User: The target is a DUF4258 domain-containing protein: MKSTRLTGHAKEQCAERGATEAEVRQAIEQGSREPAKLGRELCRFNFPFGRSWQGNVYAIKQVAPVIKEETDEIVVVTVYTFYF

The starting binder is a nanobody, numbered sequentially along its chain: QVQLQESGGGLVQAGGSLRLSCTTSGFTDNNYAISWFRQAPGEEREFVGEIFVPNSLIRYADSVKGRFTISRDNAKNTFYLQMNSLKTEDTAVYYCARLLPPRGVRPGKLVYDPWGQGTQVTVSS

The two are predicted to dock like this:
Amino acid sequence: MKSTRLTGHAKEQCAERGATEAEVRQAIEQGSREPAKLGRELCRFNFPFGRSWQGNVYAIKQVAPVIKEETDEIVVVTVYTFYF
Amino acid sequence: QVQLQESGGGLVQAGGSLRLSCTTSGFTDNNYAISWFRQAPGEEREFVGEIFVPNSLIRYADSVKGRFTISRDNAKNTFYLQMNSLKTEDTAVYYCARLLPPRGVRPGKLVYDPWGQGTQVTVSS
């Protein structure tokens, strides 16, 4: 299994956007992938959420890492989240 | 350009079953839900259930849990609402709609766009 490394920026974005590193890894392993800028890929995986965020209740938190896949590792460049 | 079309409505006796279809076209993103609503005459639209994409997570209104099942067929760009053990109270126009997350990286108000035209389900006693 190819190793996964989060950049310092990606770790910071996890904290700010409500994602854990475990959720990021799961999104990479089990999520969908689509093209992103600069030869990167955007992963997506939906997690049950079921609680309030900024005044609205959302059923789902989607964790969406941007990755650059290299021969020997996957580099997580940043992480987005979307609440539904 | 993005379109939803419901089909499969009709007349059915109480206790019977019916399967509705929601056929999608023009979708370019892979982060949405398909939500089912129903509306009886003189009432507001009522949430029935929804399925989130890409990994399917499904939820139902309490009034239909255990009787209705949502599924999808990616090859046909179609979502299904299987309705079993139908009651006269299930009589309504049924709609499918696309639920989108808020734009940008922060949460906002949920948006349903587009809506289908609806399909009539009539459950007789």

Advisor: All structures and binding outcomes here are computed predictions, with no measurements behind them.

User: Does binding survive the binder swap P101V intact?

Advisor: No, it is predicted to weaken, so the parent sequence stays. P101 in CDR3 rests against the target's F82 and F84, and with valine the binder cannot be placed reliably. Valine is also nonpolar, so proline's ring shape or backbone restraint may be what matters.

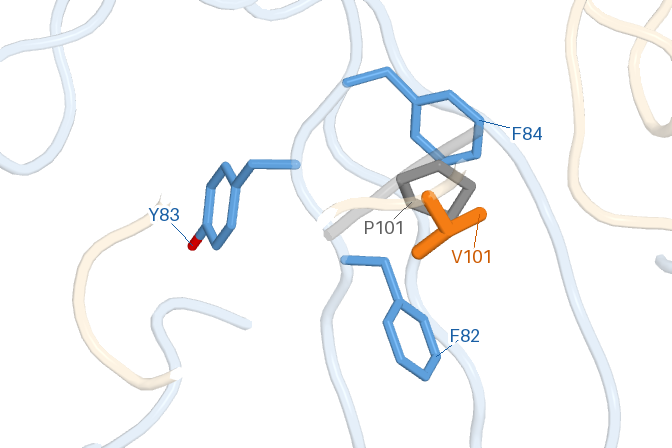
P101V is overlaid on the parent pose near target F82, Y83 and F84, with the old side chain gray, the new orange and target residues blue. Each close-up shows one of several predicted models, with close polar atoms joined by dashes; the text follows the consensus of the predictions, so the two can differ.

User: Does the L57N variant hold on to the target more tightly?

Advisor: Seemingly not; its predicted grip loosens, and the swap is dropped. L57 in CDR2 nestles among the target's N46, F47, P48 and I60. The variant has no dependable pose, but a polar amide is probably a poor substitute for leucine on this largely hydrophobic patch.

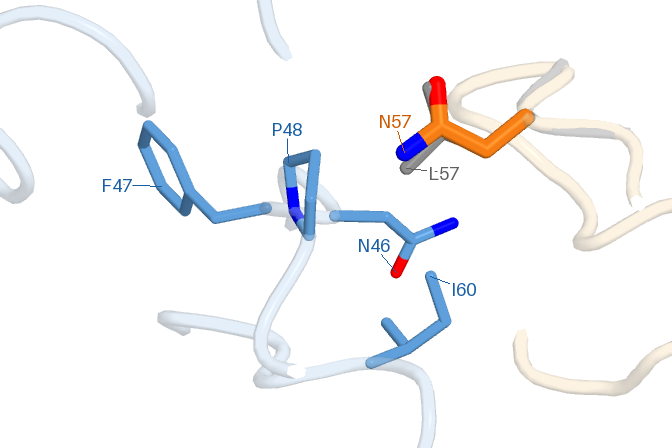
L57N is overlaid on the parent pose beside target N46, F47, P48 and I60.

User: What is your best estimate of whether A33V+G108R strengthens, weakens or preserves binding?

Advisor: Weakens, by this prediction, so neither swap stays. A33 in CDR1 grazes the target's F84, while the backbone of G108 in CDR3 hydrogen-bonds to target Y58. Both swaps add bulk, but the new complex is uncertain and neither can be singled out.

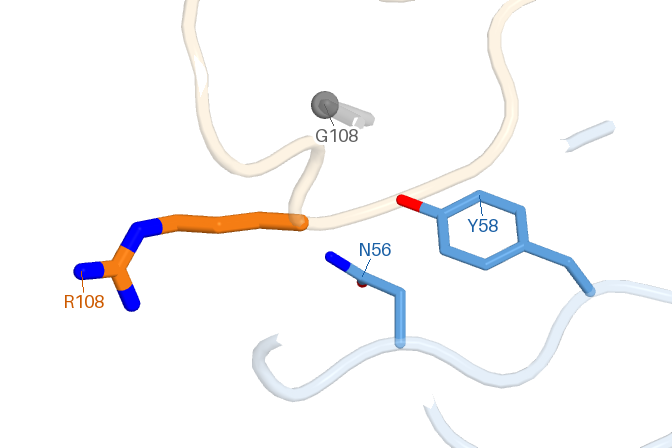
G108R is overlaid on the parent pose near target N56 and Y58.

User: Does binding come through N30S+N31Q intact?

Advisor: No, computed binding weakens, and the parent sequence stands. In CDR1, N30 brushes the target's E34 and R44, and N31 lies against that arginine. No reliable pose emerges for the variant. Both swaps keep polar character, which suggests that side-chain length matters at one position or both.

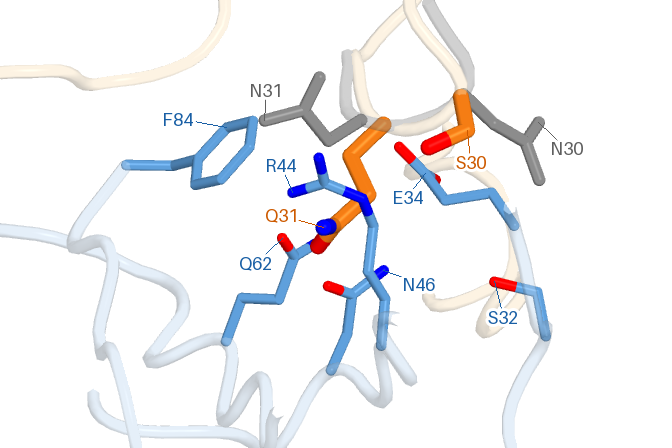
N30S+N31Q is overlaid on the parent pose near target S32, E34, R44 and Q62.

User: Does L57Y+K109R give a tighter hold?

Advisor: Seemingly not; the modelled hold loosens, and both swaps are dropped. L57 sits in the target patch around P48 and I60, whereas K109 in CDR3 only skims target Y58. The bulky tyrosine is the likelier cause, though the swaps come together and their new contacts are uncertain.

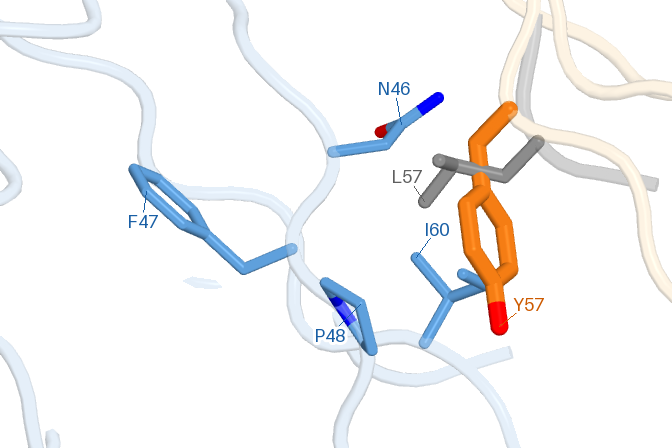
L57Y is shown with target N46, F47, P48 and I60.

User: Would you expect F52Y+P101N to strengthen, weaken or preserve binding?

Advisor: Weaken, by this estimate, so the pair is set aside. F52 in CDR2 meets the target's A59, I60 and F84, and P101 meets target F82 and F84. The variant finds no convincing placement. Each swap brings a polar group to a nonpolar contact, and either could be responsible.

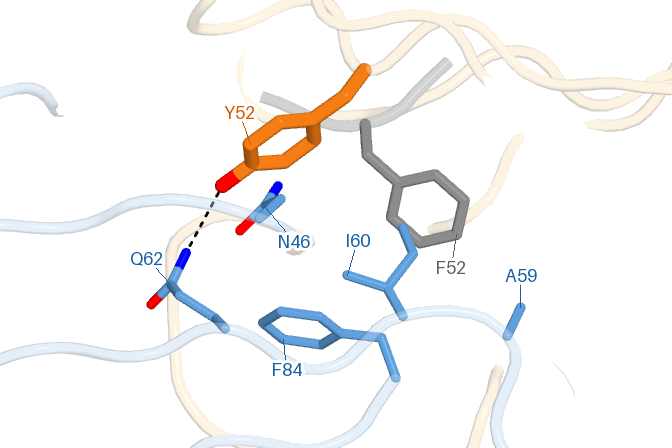
F52Y is shown among target N46, A59, I60, Q62 and F84.

User: Does binding survive L110W intact?

Advisor: No, it weakens in the prediction, and the parent sequence is unchanged. L110 in CDR3 leans on the target's Y58 and F84. Tryptophan might seem a natural partner for those rings, but it yields no trustworthy pose, perhaps because its rigid double ring is too large here.

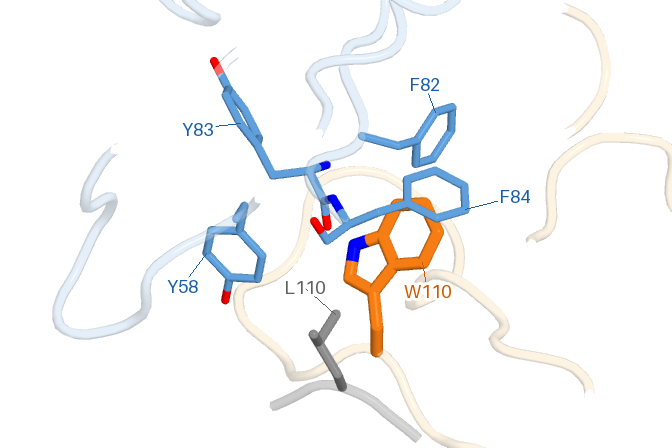
L110W is overlaid on the parent pose near target Y58, F82, Y83 and F84.

User: Does the P107S+L110R variant hold on more tightly?

Advisor: Seemingly yes, by a large predicted margin, and it becomes the parent sequence. In CDR3, P107 lies against the target's W53, Q54 and Y58, whereas serine only brushes target Y58 and Y83. R110 keeps leucine's contact with target F84 but loses Y58.

The whole binder also shifts. Its F52 gains target N46, and its P102 settles onto target F82 and F84. Meanwhile, the backbones of binder V53 and N55 lose their hydrogen bonds to target N46, and binder P54 leaves target R44. Removing a proline may let the loop rearrange, and arginine can lie favorably against an aromatic ring, but this step cannot credit either swap alone.

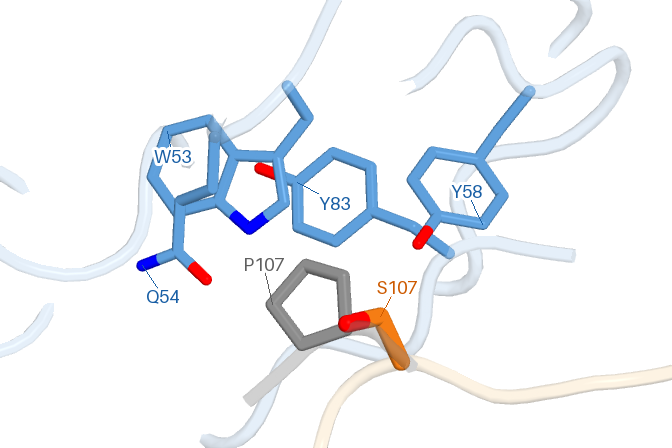
P107S is shown with target W53, Q54, Y58 and Y83.

User: By your estimate, does P54A+N55S strengthen, weaken or preserve binding?

Advisor: It weakens predicted binding, so the pair is not kept. In CDR2, P54 grazes the target's Q30 and S32, and alanine does likewise while also skimming target F45. S55 keeps asparagine's contact with F45 but lacks its hydrogen bond to the target's N46 backbone. Binder N31 gains a hydrogen bond to target E34. These mixed changes do not reveal which swap is costly.

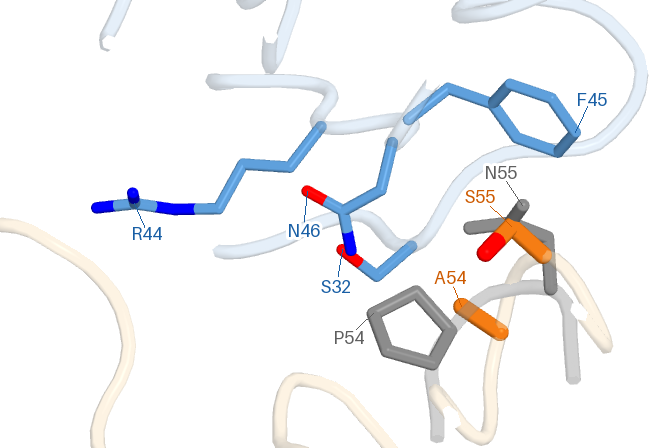
P54A+N55S is shown beside target S32, R44, F45 and N46.

User: Is binding still intact after R110Y?

Advisor: No, it is predicted to weaken greatly, so arginine stays. R110 rests on the target's F84, and tyrosine leaves the binder without a credible pose. Together with L110W, this suggests that bulky aromatics suit the position poorly, despite their aromatic neighbor.

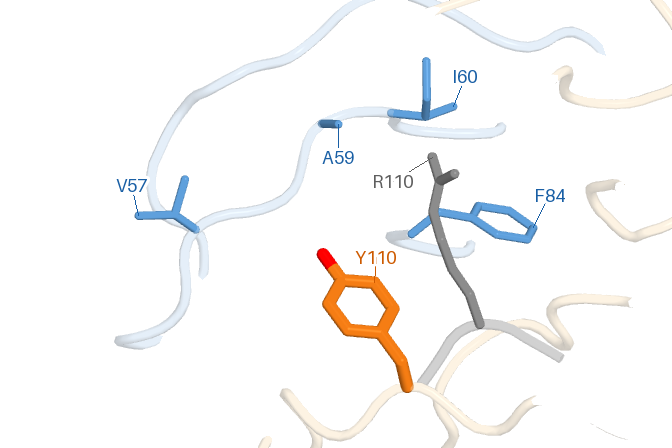
R110Y is shown near target V57, A59, I60 and F84.

User: Does the R59Y variant grip the target more tightly?

Advisor: Seemingly not; its computed grip is far looser, and the swap is dropped. R59 in CDR2 spans the target's A59 and I60, while tyrosine reaches only I60. A long, flexible chain may follow this surface better than a ring, although that lost contact hardly explains so large a drop.

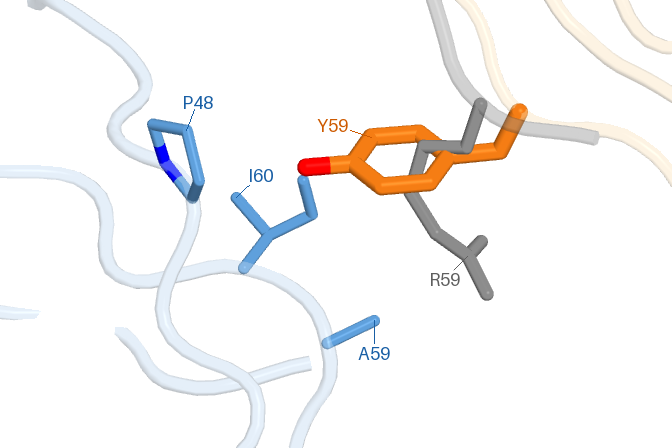
R59Y is shown with target P48, A59 and I60.

User: Could you estimate whether N55S alone strengthens, weakens or preserves binding?

Advisor: Strengthens, by this prediction, and the swap joins the parent sequence. N55 touches the target's F45 and hydrogen-bonds to its N46 backbone. Serine gives up that bond but fits against both residues. Elsewhere, binder N30 meets target S32, binder P54 meets target G31, and binder G108 forms a backbone-to-backbone hydrogen bond with target Y83.

The shorter side chain may let the surfaces sit closer. This step also points to P54A as the liability in P54A+N55S.

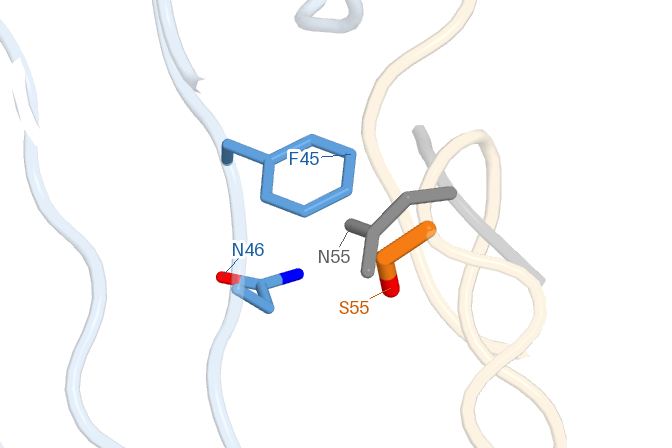
N55S is shown beside target F45 and N46.

User: Does binding survive G108L intact?

Advisor: No, modelled binding weakens, so glycine stays. The backbone hydrogen bond between G108 and the target's Y83 disappears, and leucine makes only glancing contact with target Y58, Y83 and F84. Glycine's small size and flexibility probably help the two backbones meet, which would also fit the result for A33V+G108R.

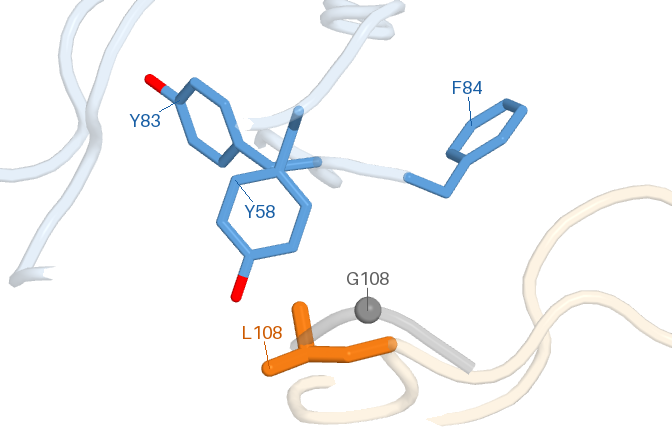
G108L is shown with target Y58, Y83 and F84.

User: Does the S55Y variant hold on more tightly?

Advisor: Seemingly not; its predicted grip loosens sharply, and serine is retained. S55 tucks against the target's F45 and N46, whereas the tyrosine variant cannot be placed with confidence. With serine ahead of both asparagine and tyrosine, limited room is a plausible explanation.

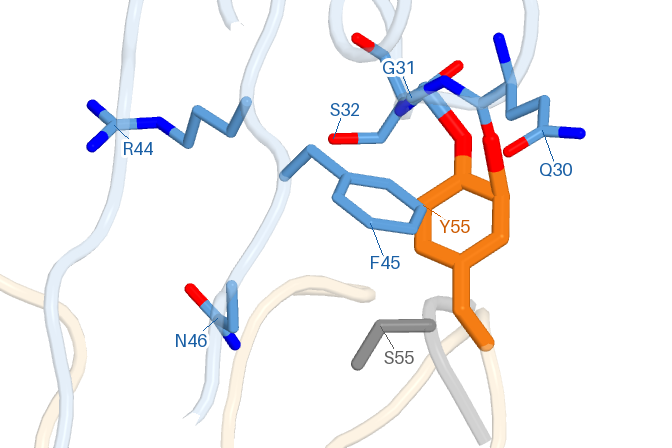
S55Y is shown near target S32, R44, F45 and N46.

User: What is your estimate for S55N+L57F: stronger, weaker or unchanged binding?

Advisor: Much weaker, as computed, so the parent sequence stands. N55 keeps serine's contacts with the target's F45 and N46 and regains the hydrogen bond to the N46 backbone. F57 touches target P48 and I60, as leucine does. The losses lie elsewhere: binder N31 gives up its packing and hydrogen bond with target S32, and binder R59 leaves target I60.

Undoing N55S probably accounts for part of the drop, and the larger ring at binder position 57 may add to it by nudging the loops out of place.

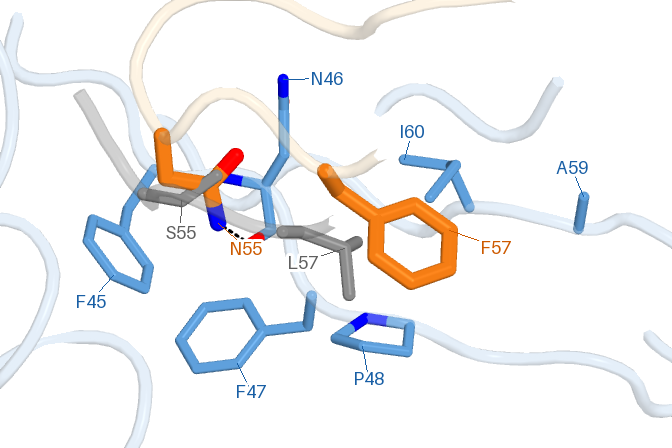
S55N+L57F is shown with target F45, N46, P48 and I60.

User: Does binding come through P54I intact?

Advisor: No, it is expected to weaken greatly, so proline stays. P54 touches the target's G31, and isoleucine extends that contact to target S32 and F45. However, binder N30 loses target S32, and binder N31 loses both its hydrogen bond to S32 and its packing with target R44. Extra local contact in CDR2 seems to come at CDR1's expense.

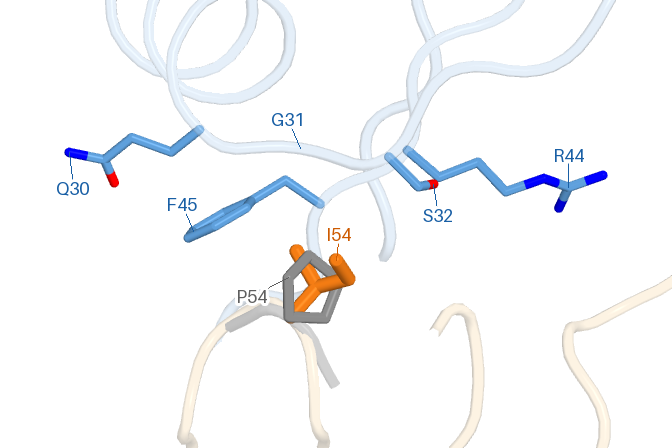
P54I is shown among target Q30, G31, S32, R44 and F45.

User: Does S55G+R59N give a tighter hold on the target?

Advisor: Seemingly not; the predicted hold loosens, and neither swap is carried forward. Where S55 fits against the target's F45 and N46, glycine just grazes F45. Where R59 covers the target's A59 and I60, asparagine scarcely reaches I60. Both replacements may be too short, though their effects cannot be separated.

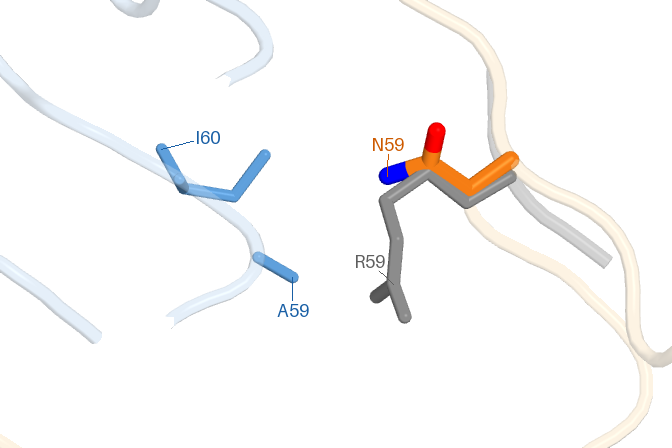
R59N is shown beside target A59 and I60.

User: Would you estimate that S55T+L99W strengthens, weakens or preserves binding?

Advisor: Weakens it greatly, by this prediction, so both are dropped. S55 contacts the target's F45 and N46, and L99 in CDR3 contacts target F84. The variant has no well-defined pose. Threonine's extra methyl or tryptophan's large ring could crowd the interface, and this step does not distinguish them.

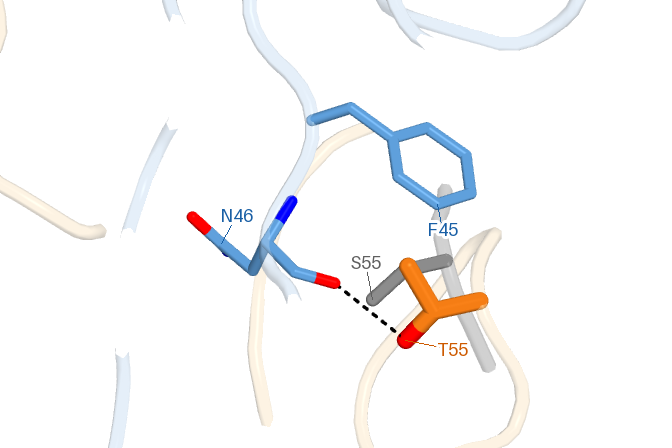
S55T is shown beside target F45 and N46.

User: Does binding survive P102N intact?

Advisor: No, predicted binding falls steeply, and the parent sequence is kept. P102 in CDR3 sits against the target's Q62, F82 and F84, while its backbone hydrogen-bonds to target R44. Asparagine gives no reliable complex. Proline probably offers a nonpolar face to the aromatic rings while holding the backbone in position for that bond.

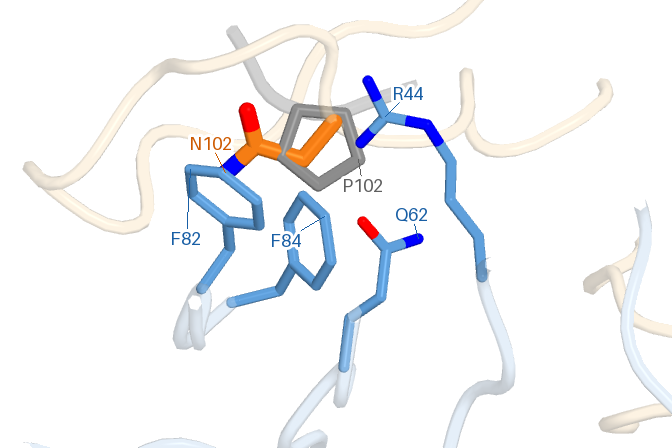
P102N is shown among target R44, Q62, F82 and F84.

User: Which variant ranks highest overall?

Advisor: The one carrying N55S+P107S+L110R ranks far above the start in predicted binding, with moderate confidence in its modelled interface.

Its sequence is: QVQLQESGGGLVQAGGSLRLSCTTSGFTDNNYAISWFRQAPGEEREFVGEIFVPSSLIRYADSVKGRFTISRDNAKNTFYLQMNSLKTEDTAVYYCARLLPPRGVRSGKRVYDPWGQGTQVTVSS

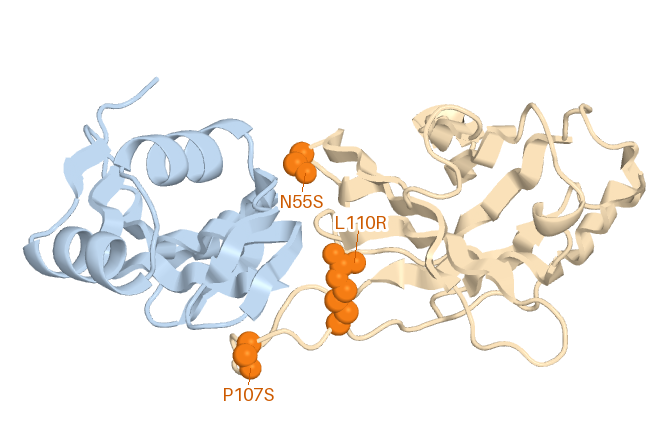
The whole final complex shows the target in pale blue and the binder in pale orange, with the N55S, P107S and L110R side chains as orange spheres.

User: What does this target want from a binder?

Advisor: The predictions favor close packing across its strands, supported by backbone hydrogen bonds. The target's F84 is a hub, surrounded by the binder's F52, L99, P102 and R110. In CDR3, they favor prolines at 101 and 102, serine at 107 together with arginine at 110, and glycine at 108, whose backbone joins that of binder R106 in bonding to target Y83.

In CDR2, they favor a compact proline at 54, a small serine at 55, leucine at 57 against target P48 and I60, and a long arginine at 59 across target A59 and I60. In CDR1, the polar N31 supplies hydrogen bonds to the target's S32, Q62 and R44 backbone.

They disfavor tyrosine at binder positions 55 and 59, bulky aromatics at 110, asparagine at 57 or 102, valine at 101, isoleucine at 54 and leucine at 108. Aromatics at 57 also look unfavorable, though they appear only in paired swaps. Above all, they discourage added bulk that keeps or gains contacts in one loop while costing another its hold.